Design review: an antibody Fv against a DUF4176 domain-containing protein

The target is a DUF4176 domain-containing protein from Erysipelotrichales.

Target sequence: MLKEGTMVYFLMNGYVMSGQIMNVEGNEKEYTFSIEGYSGCEGPHVIYSNQIHYTVFLSQQEAEKYKDNPQMYLAAYC

Starting heavy and light chains, each numbered sequentially: VH: DVQLQESGPSLVKPSQTLSLTCSVTGDSITNYFWSWIRKFPGNRLEYMGYVKSSGSANYNPSLKSRISITRDTSKNQYYLDLNSVTTEDTATYYCANVFGEYWGQGTLVTVSA VL: DIVLTQSPATLSVTPGNSVSLSCRASQSVYHQLHWYQQKSHESPRLLIKYAMFLESGIPSRFSGSGSGTDFTLSINSVETEDFGMYFCQQNYNNRYTFGGGTKLEIK

All structures and binding effects here are computed estimates that would need experimental confirmation.

Carrying heavy N31->E, the complex is predicted to be more stable than with the starting design. In CDR-H1, both residues rest against target K29 and form a backbone hydrogen bond with target E30, and heavy V98 now also bonds to E30 through its backbone. A negative charge beside the lysine may explain the gain. This variant becomes the working design.

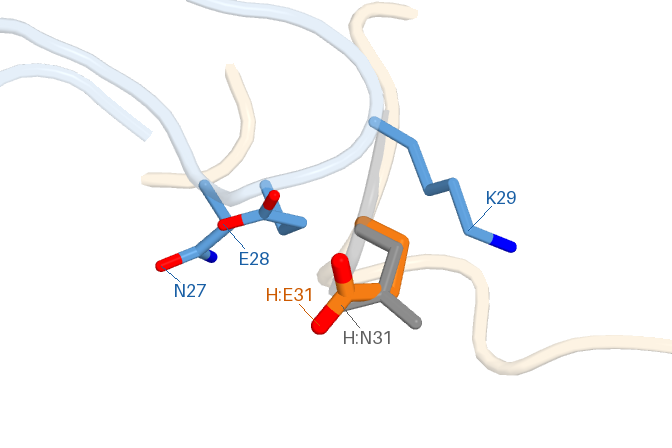
Heavy N31->E, with the old side chain in gray, the new one in orange and target N27, E28 and K29 in blue. The close-ups each come from a single predicted structure, whose polar contacts are dashed; only those that persist from model to model count as bonds in the text.

With light M52->L, the binder likely ranks alongside the working design. Methionine and leucine are similar hydrophobic side chains, and both lie against target Q71 from this CDR-L2 position. Methionine stays.

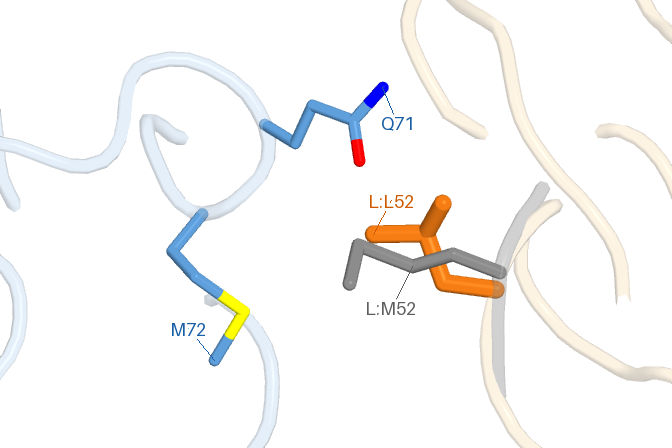
Light M52->L near target Q71 and M72.

Light Y92->L leaves the predicted hold on the target tighter. This CDR-L3 residue touches target P44 before and after, while light N91 gains a backbone hydrogen bond to target Y48 and light Y96 settles against that same tyrosine. The smaller side chain may let the loop seat better while still giving the proline a nonpolar partner. The mutation joins the working design.

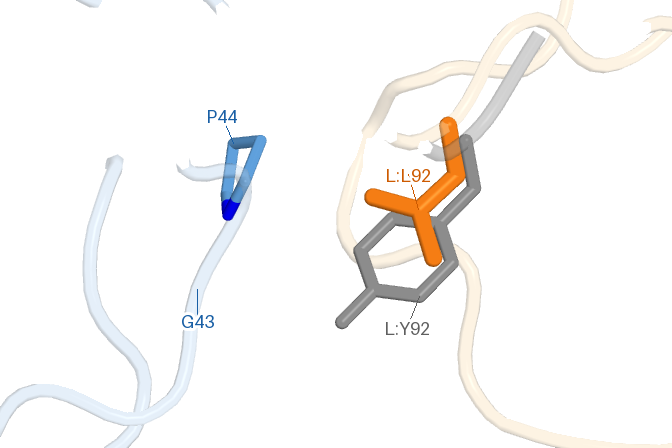
Light Y92->L near target G43 and P44.

Carrying light M52->L on this updated background, the modelled complex appears as stable as the working design. The contact with target Q71 persists, and light Y96 loses its packing against target Y48 at no evident cost. The mutation is not adopted.

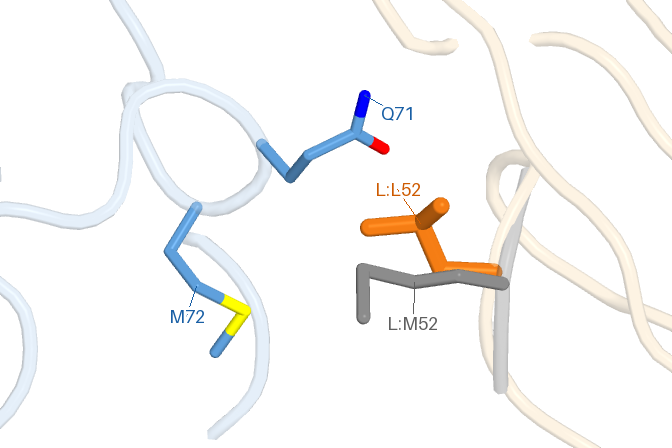
Light M52->L beside target Q71 and M72.

With heavy F99->S, the binder likely ranks below the working design. The CDR-H3 phenylalanine lies against target E30, Y48, S49 and N50. Serine keeps the backbone hydrogen bond to E30 and adds a side-chain bond to it, but gives up all that packing. The polar gain apparently cannot replace the ring, so phenylalanine stays.

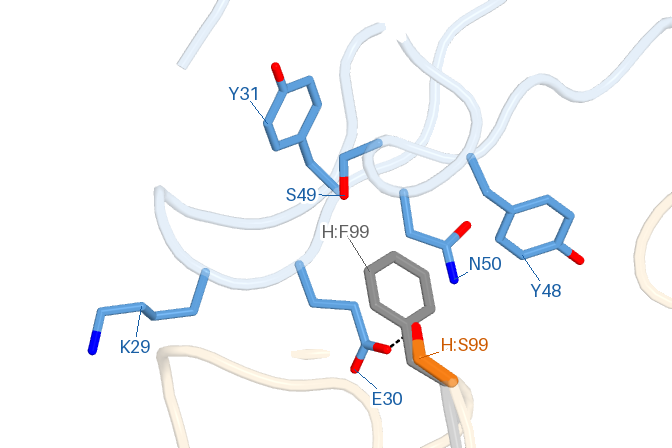
Heavy F99->S among target E30, Y48, S49 and N50.

Heavy F33->L + heavy V98->G + light H31->V leaves the predicted hold far looser. The pose shifts, and heavy L33 lies against target E30 and Y48 instead of E25 and G26. Heavy G98 loses the valine's backbone bond to target E30. Light H31 had been touching target T55, Q71 and Y73 and bonding to the backbone of the latter two, whereas valine only grazes T55 and Q71. The loss cannot be assigned to any one mutation, and none is kept.

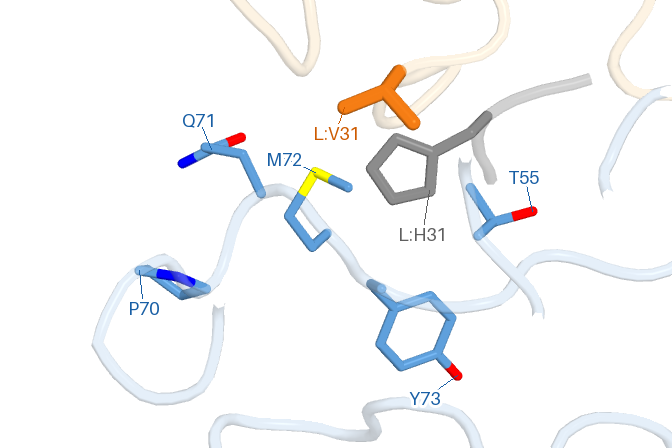
Light H31->V near target T55, Q71 and Y73.

Carrying light Y50->W, the complex is predicted to be less stable than the working design. The CDR-L2 tyrosine hydrogen-bonds to target N50 and rests against N50 and Q51. Tryptophan retains these interactions and adds contact with target Y48 and a bond to the N50 backbone, but light Y30 loses its contacts with target E42 and G43. The larger ring may disturb its surroundings despite the local gains. Tyrosine stays.

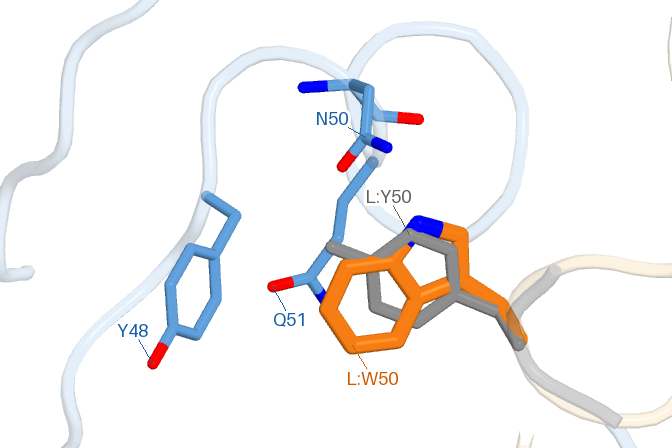
Light Y50->W near target Y48, N50 and Q51.

With heavy F99->L, the binder likely ranks below the working design. Leucine preserves the backbone bond to target E30 and still touches E30, Y48 and N50, but no longer reaches S49. Heavy F33 also loses its backbone bond to target E30. Hydrophobicity alone seems insufficient here, with the broad aromatic face probably fitting better, and the variant is set aside.

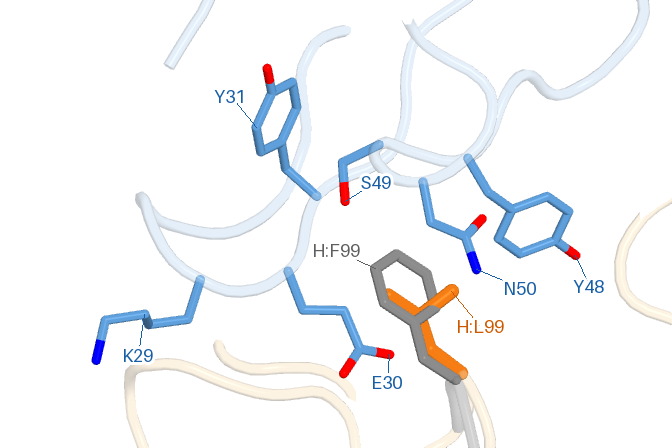
Heavy F99->L among target E30, Y48, S49 and N50.

Heavy F33->R + light H31->Y + light F53->M leaves the computed hold much looser. Arginine forms a salt bridge with target E30 but abandons the phenylalanine's contacts with target E25 and G26. Light Y31 only brushes target Y73, without the histidine's hydrogen bonds, and light M53 keeps target Y54 but loses M72. Each position gives something up, so the cause is unresolved. All three mutations are dropped.

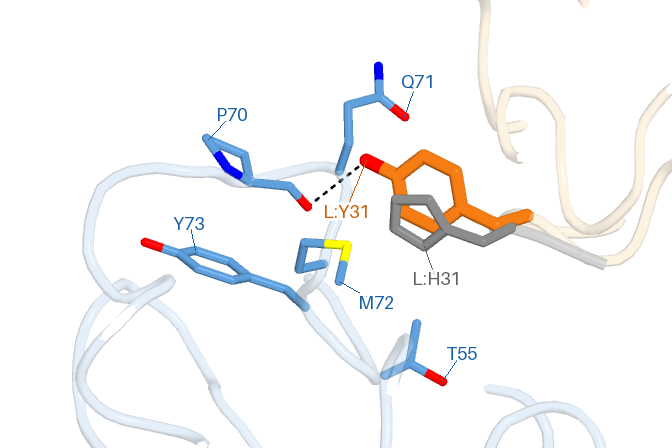
Light H31->Y near target T55, Q71 and Y73.

Carrying heavy T30->E, the modelled complex appears as stable as the working design. This CDR-H1 residue bonds to target N27 through its own backbone, which glutamate does equally well. That probably explains why the side chain makes little difference. Threonine is retained.

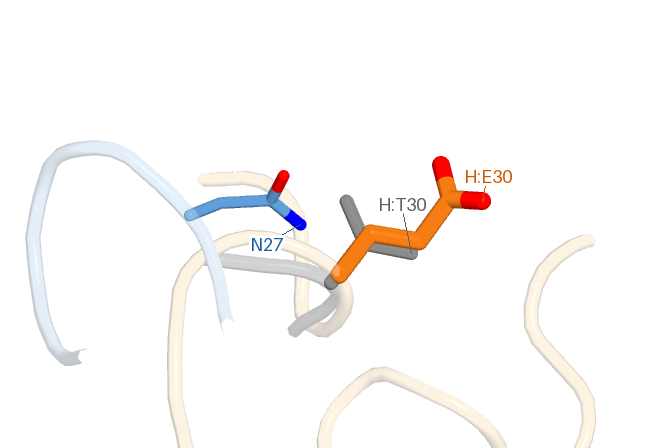
Heavy T30->E beside target N27.

With heavy Y32->L, the binder likely ranks far below the working design. Leucine touches target K29 and E30 just as tyrosine does, so the direct contacts do not explain the drop. Neighboring heavy E31 loses its backbone bond with target E30, and light Y30 parts from target E42. The ring may help hold CDR-H1 in shape against the target loop, and it stays.

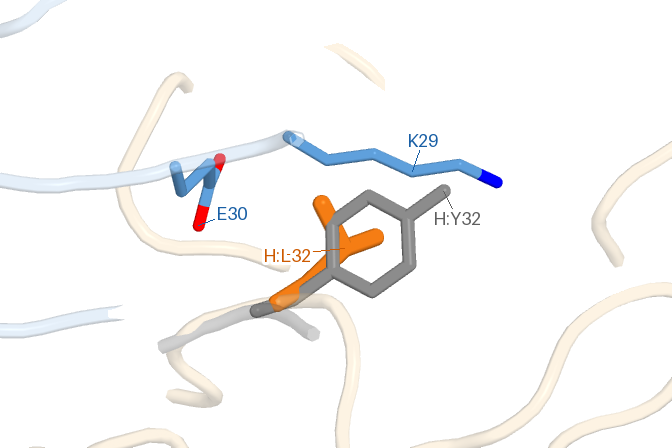
Heavy Y32->L beside target K29 and E30.

Light H31->T + light M52->L + light N91->D leaves the predicted hold tighter. In CDR-L1, threonine keeps the contact with target T55 but gives up the histidine's interactions with Q71 and Y73. Light L52 now touches target M72 as well as Q71, and light D91 preserves the asparagine's backbone bond and packing with target Y48. The contacts offer no clear reason for the gain. Since light M52->L was neutral alone, the other mutations or the combination are the likelier source. All three enter the working design.

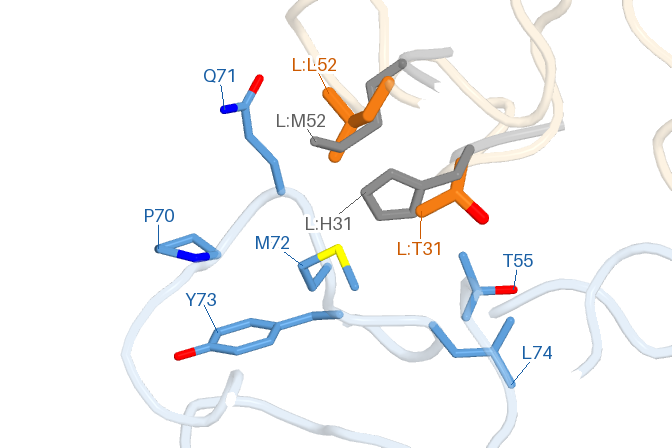
Light H31->T + light M52->L near target T55, Q71, M72 and Y73.

Carrying heavy F99->G, the complex is predicted to be far less stable than the working design. Only the backbone bond to target E30 survives at this position, the packing against E30, Y48, S49 and N50 disappears, and the pose shifts. Together with the serine and leucine results, this suggests that phenylalanine fills the site best. Glycine may also make CDR-H3 too flexible, and it is not adopted.

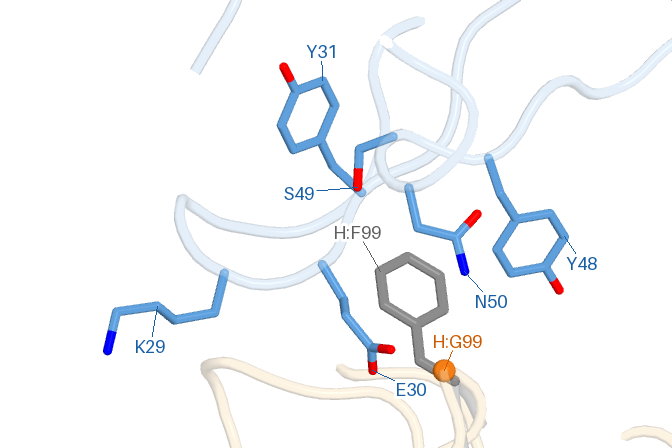
Heavy F99->G among target E30, Y48, S49 and N50.

With light Y30->S, the binder likely ranks alongside the working design. The CDR-L1 tyrosine hydrogen-bonds to target E42 and lies along E42, G43 and P44. Serine instead bonds to the backbone of target A75 and touches A75 and Y77, while light L92 trades target P44 for Y77. The new contacts may offset the old, which also cautions against blaming other variants' losses on the E42 bond alone. Tyrosine stays.

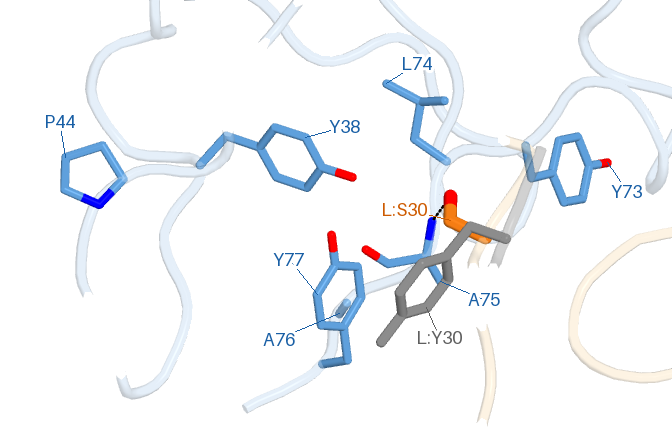
Light Y30->S near target P44, A75 and Y77.

Heavy N97->D leaves the predicted hold about as it was. In CDR-H3, a hydrogen bond to target E30 gives way to a close approach of like charges, and heavy V98 and F99 lose their backbone bonds to that glutamate. New bonds from heavy Y32 to target K29 and from the heavy F33 backbone to target E30 may compensate. The working design keeps asparagine.

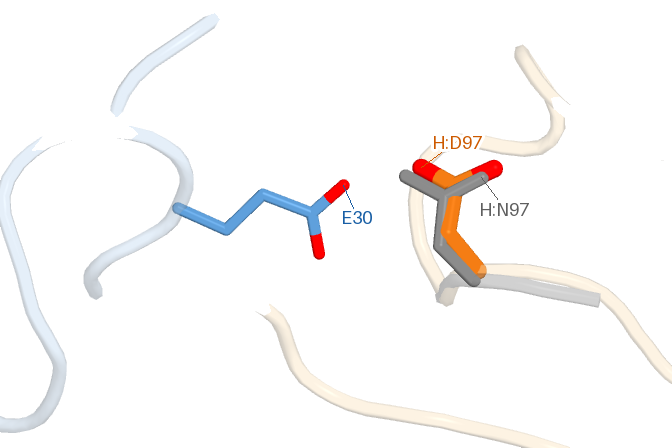
Heavy N97->D beside target E30.

Carrying light Q32->I, the modelled complex appears far less stable than the working design. In this background the CDR-L1 glutamine touches target P44 and hydrogen-bonds to target Q51. Isoleucine keeps the proline contact but cannot make that bond, and light T31 comes away from target T55. The position probably needs a polar tip with enough reach, so glutamine stays.

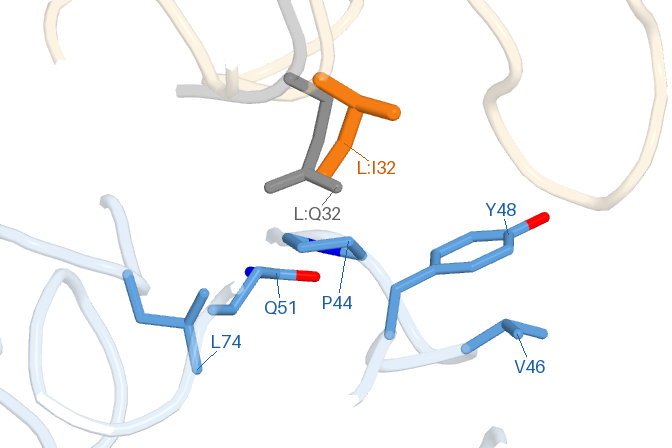
Light Q32->I near target P44 and Q51.

With light Y50->W on the current background, the binder likely ranks far below the working design. Tryptophan again adds contact with target Y48 and the N50 backbone, and light Y30 again leaves target E42 and G43, now touching L74 and A75. A loss on both backgrounds suggests that the indole suits this site poorly, however rich its contacts look. It is not kept.

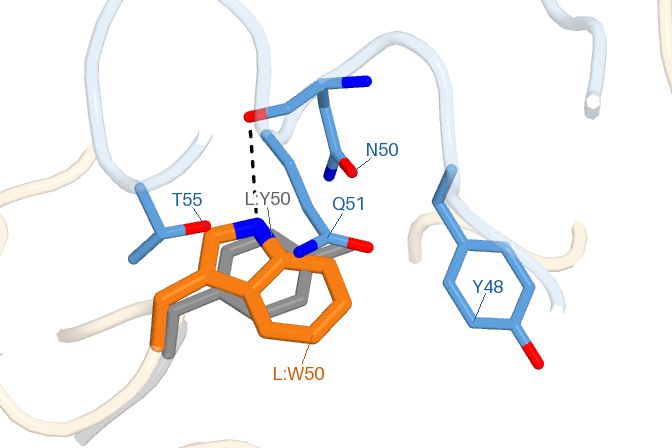
Light Y50->W near target Y48, N50, Q51 and T55.

Heavy D27->Y leaves the predicted hold far looser. The CDR-H1 aspartate forms a salt bridge with target K29. Tyrosine hydrogen-bonds to the lysine and lies against it but carries no charge, which suggests that the ion pair is what matters. Aspartate stays.

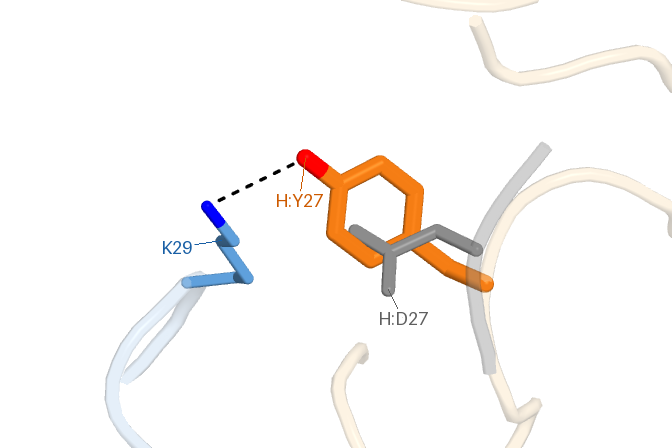
Heavy D27->Y beside target K29.

The best design overall carries heavy N31->E + light H31->T + light M52->L + light N91->D + light Y92->L. It is predicted to bind far better than the starting design, and its interface is modelled with confidence.

Final sequences: VH: DVQLQESGPSLVKPSQTLSLTCSVTGDSITEYFWSWIRKFPGNRLEYMGYVKSSGSANYNPSLKSRISITRDTSKNQYYLDLNSVTTEDTATYYCANVFGEYWGQGTLVTVSA VL: DIVLTQSPATLSVTPGNSVSLSCRASQSVYTQLHWYQQKSHESPRLLIKYALFLESGIPSRFSGSGSGTDFTLSINSVETEDFGMYFCQQDLNNRYTFGGGTKLEIK

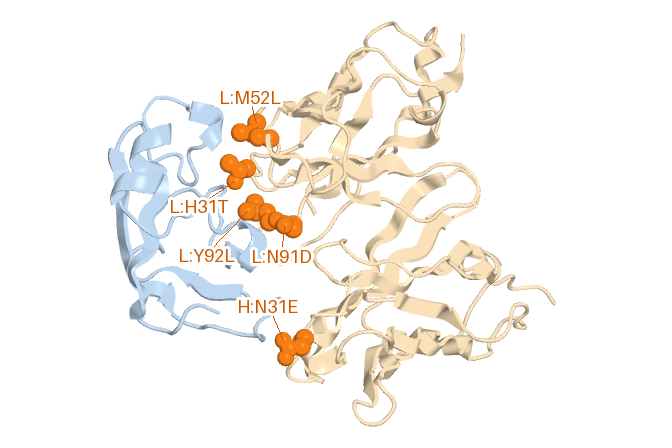
The whole final complex, with the target in pale blue, the binder in pale orange and the side chains that differ from the start as orange spheres.

On the heavy chain, the predictions favor acidic side chains around target K29. Heavy D27 supplies the salt bridge, and heavy E31 lies against the lysine and, in the final model, bonds to the backbone of target E28 and K29. They also favor tyrosine at heavy 32 and phenylalanine at heavy 99, where the ring spans target E30, Y48, S49 and N50. Heavy F33 and K52 meet target E25, although neither was tested alone.

On the light chain, the favored arrangement has glutamine at 32 for target Q51, tyrosine at 50 for target N50 and Q51, and leucine at 92 against target P44. Light D91, N94 and Y96 gather around target Y48, while light T31, L52 and F53 cover target Y54, T55, Q71 and M72. Light T31 and D91 are supported only in combination with L52.

The predictions tolerate the substitutions tried singly at heavy 30, heavy 97, light 30 and light 52. They argue against losing the charge at heavy 27, replacing the rings at heavy 32 or 99 with smaller side chains, making light 32 nonpolar, or enlarging light 50 to tryptophan.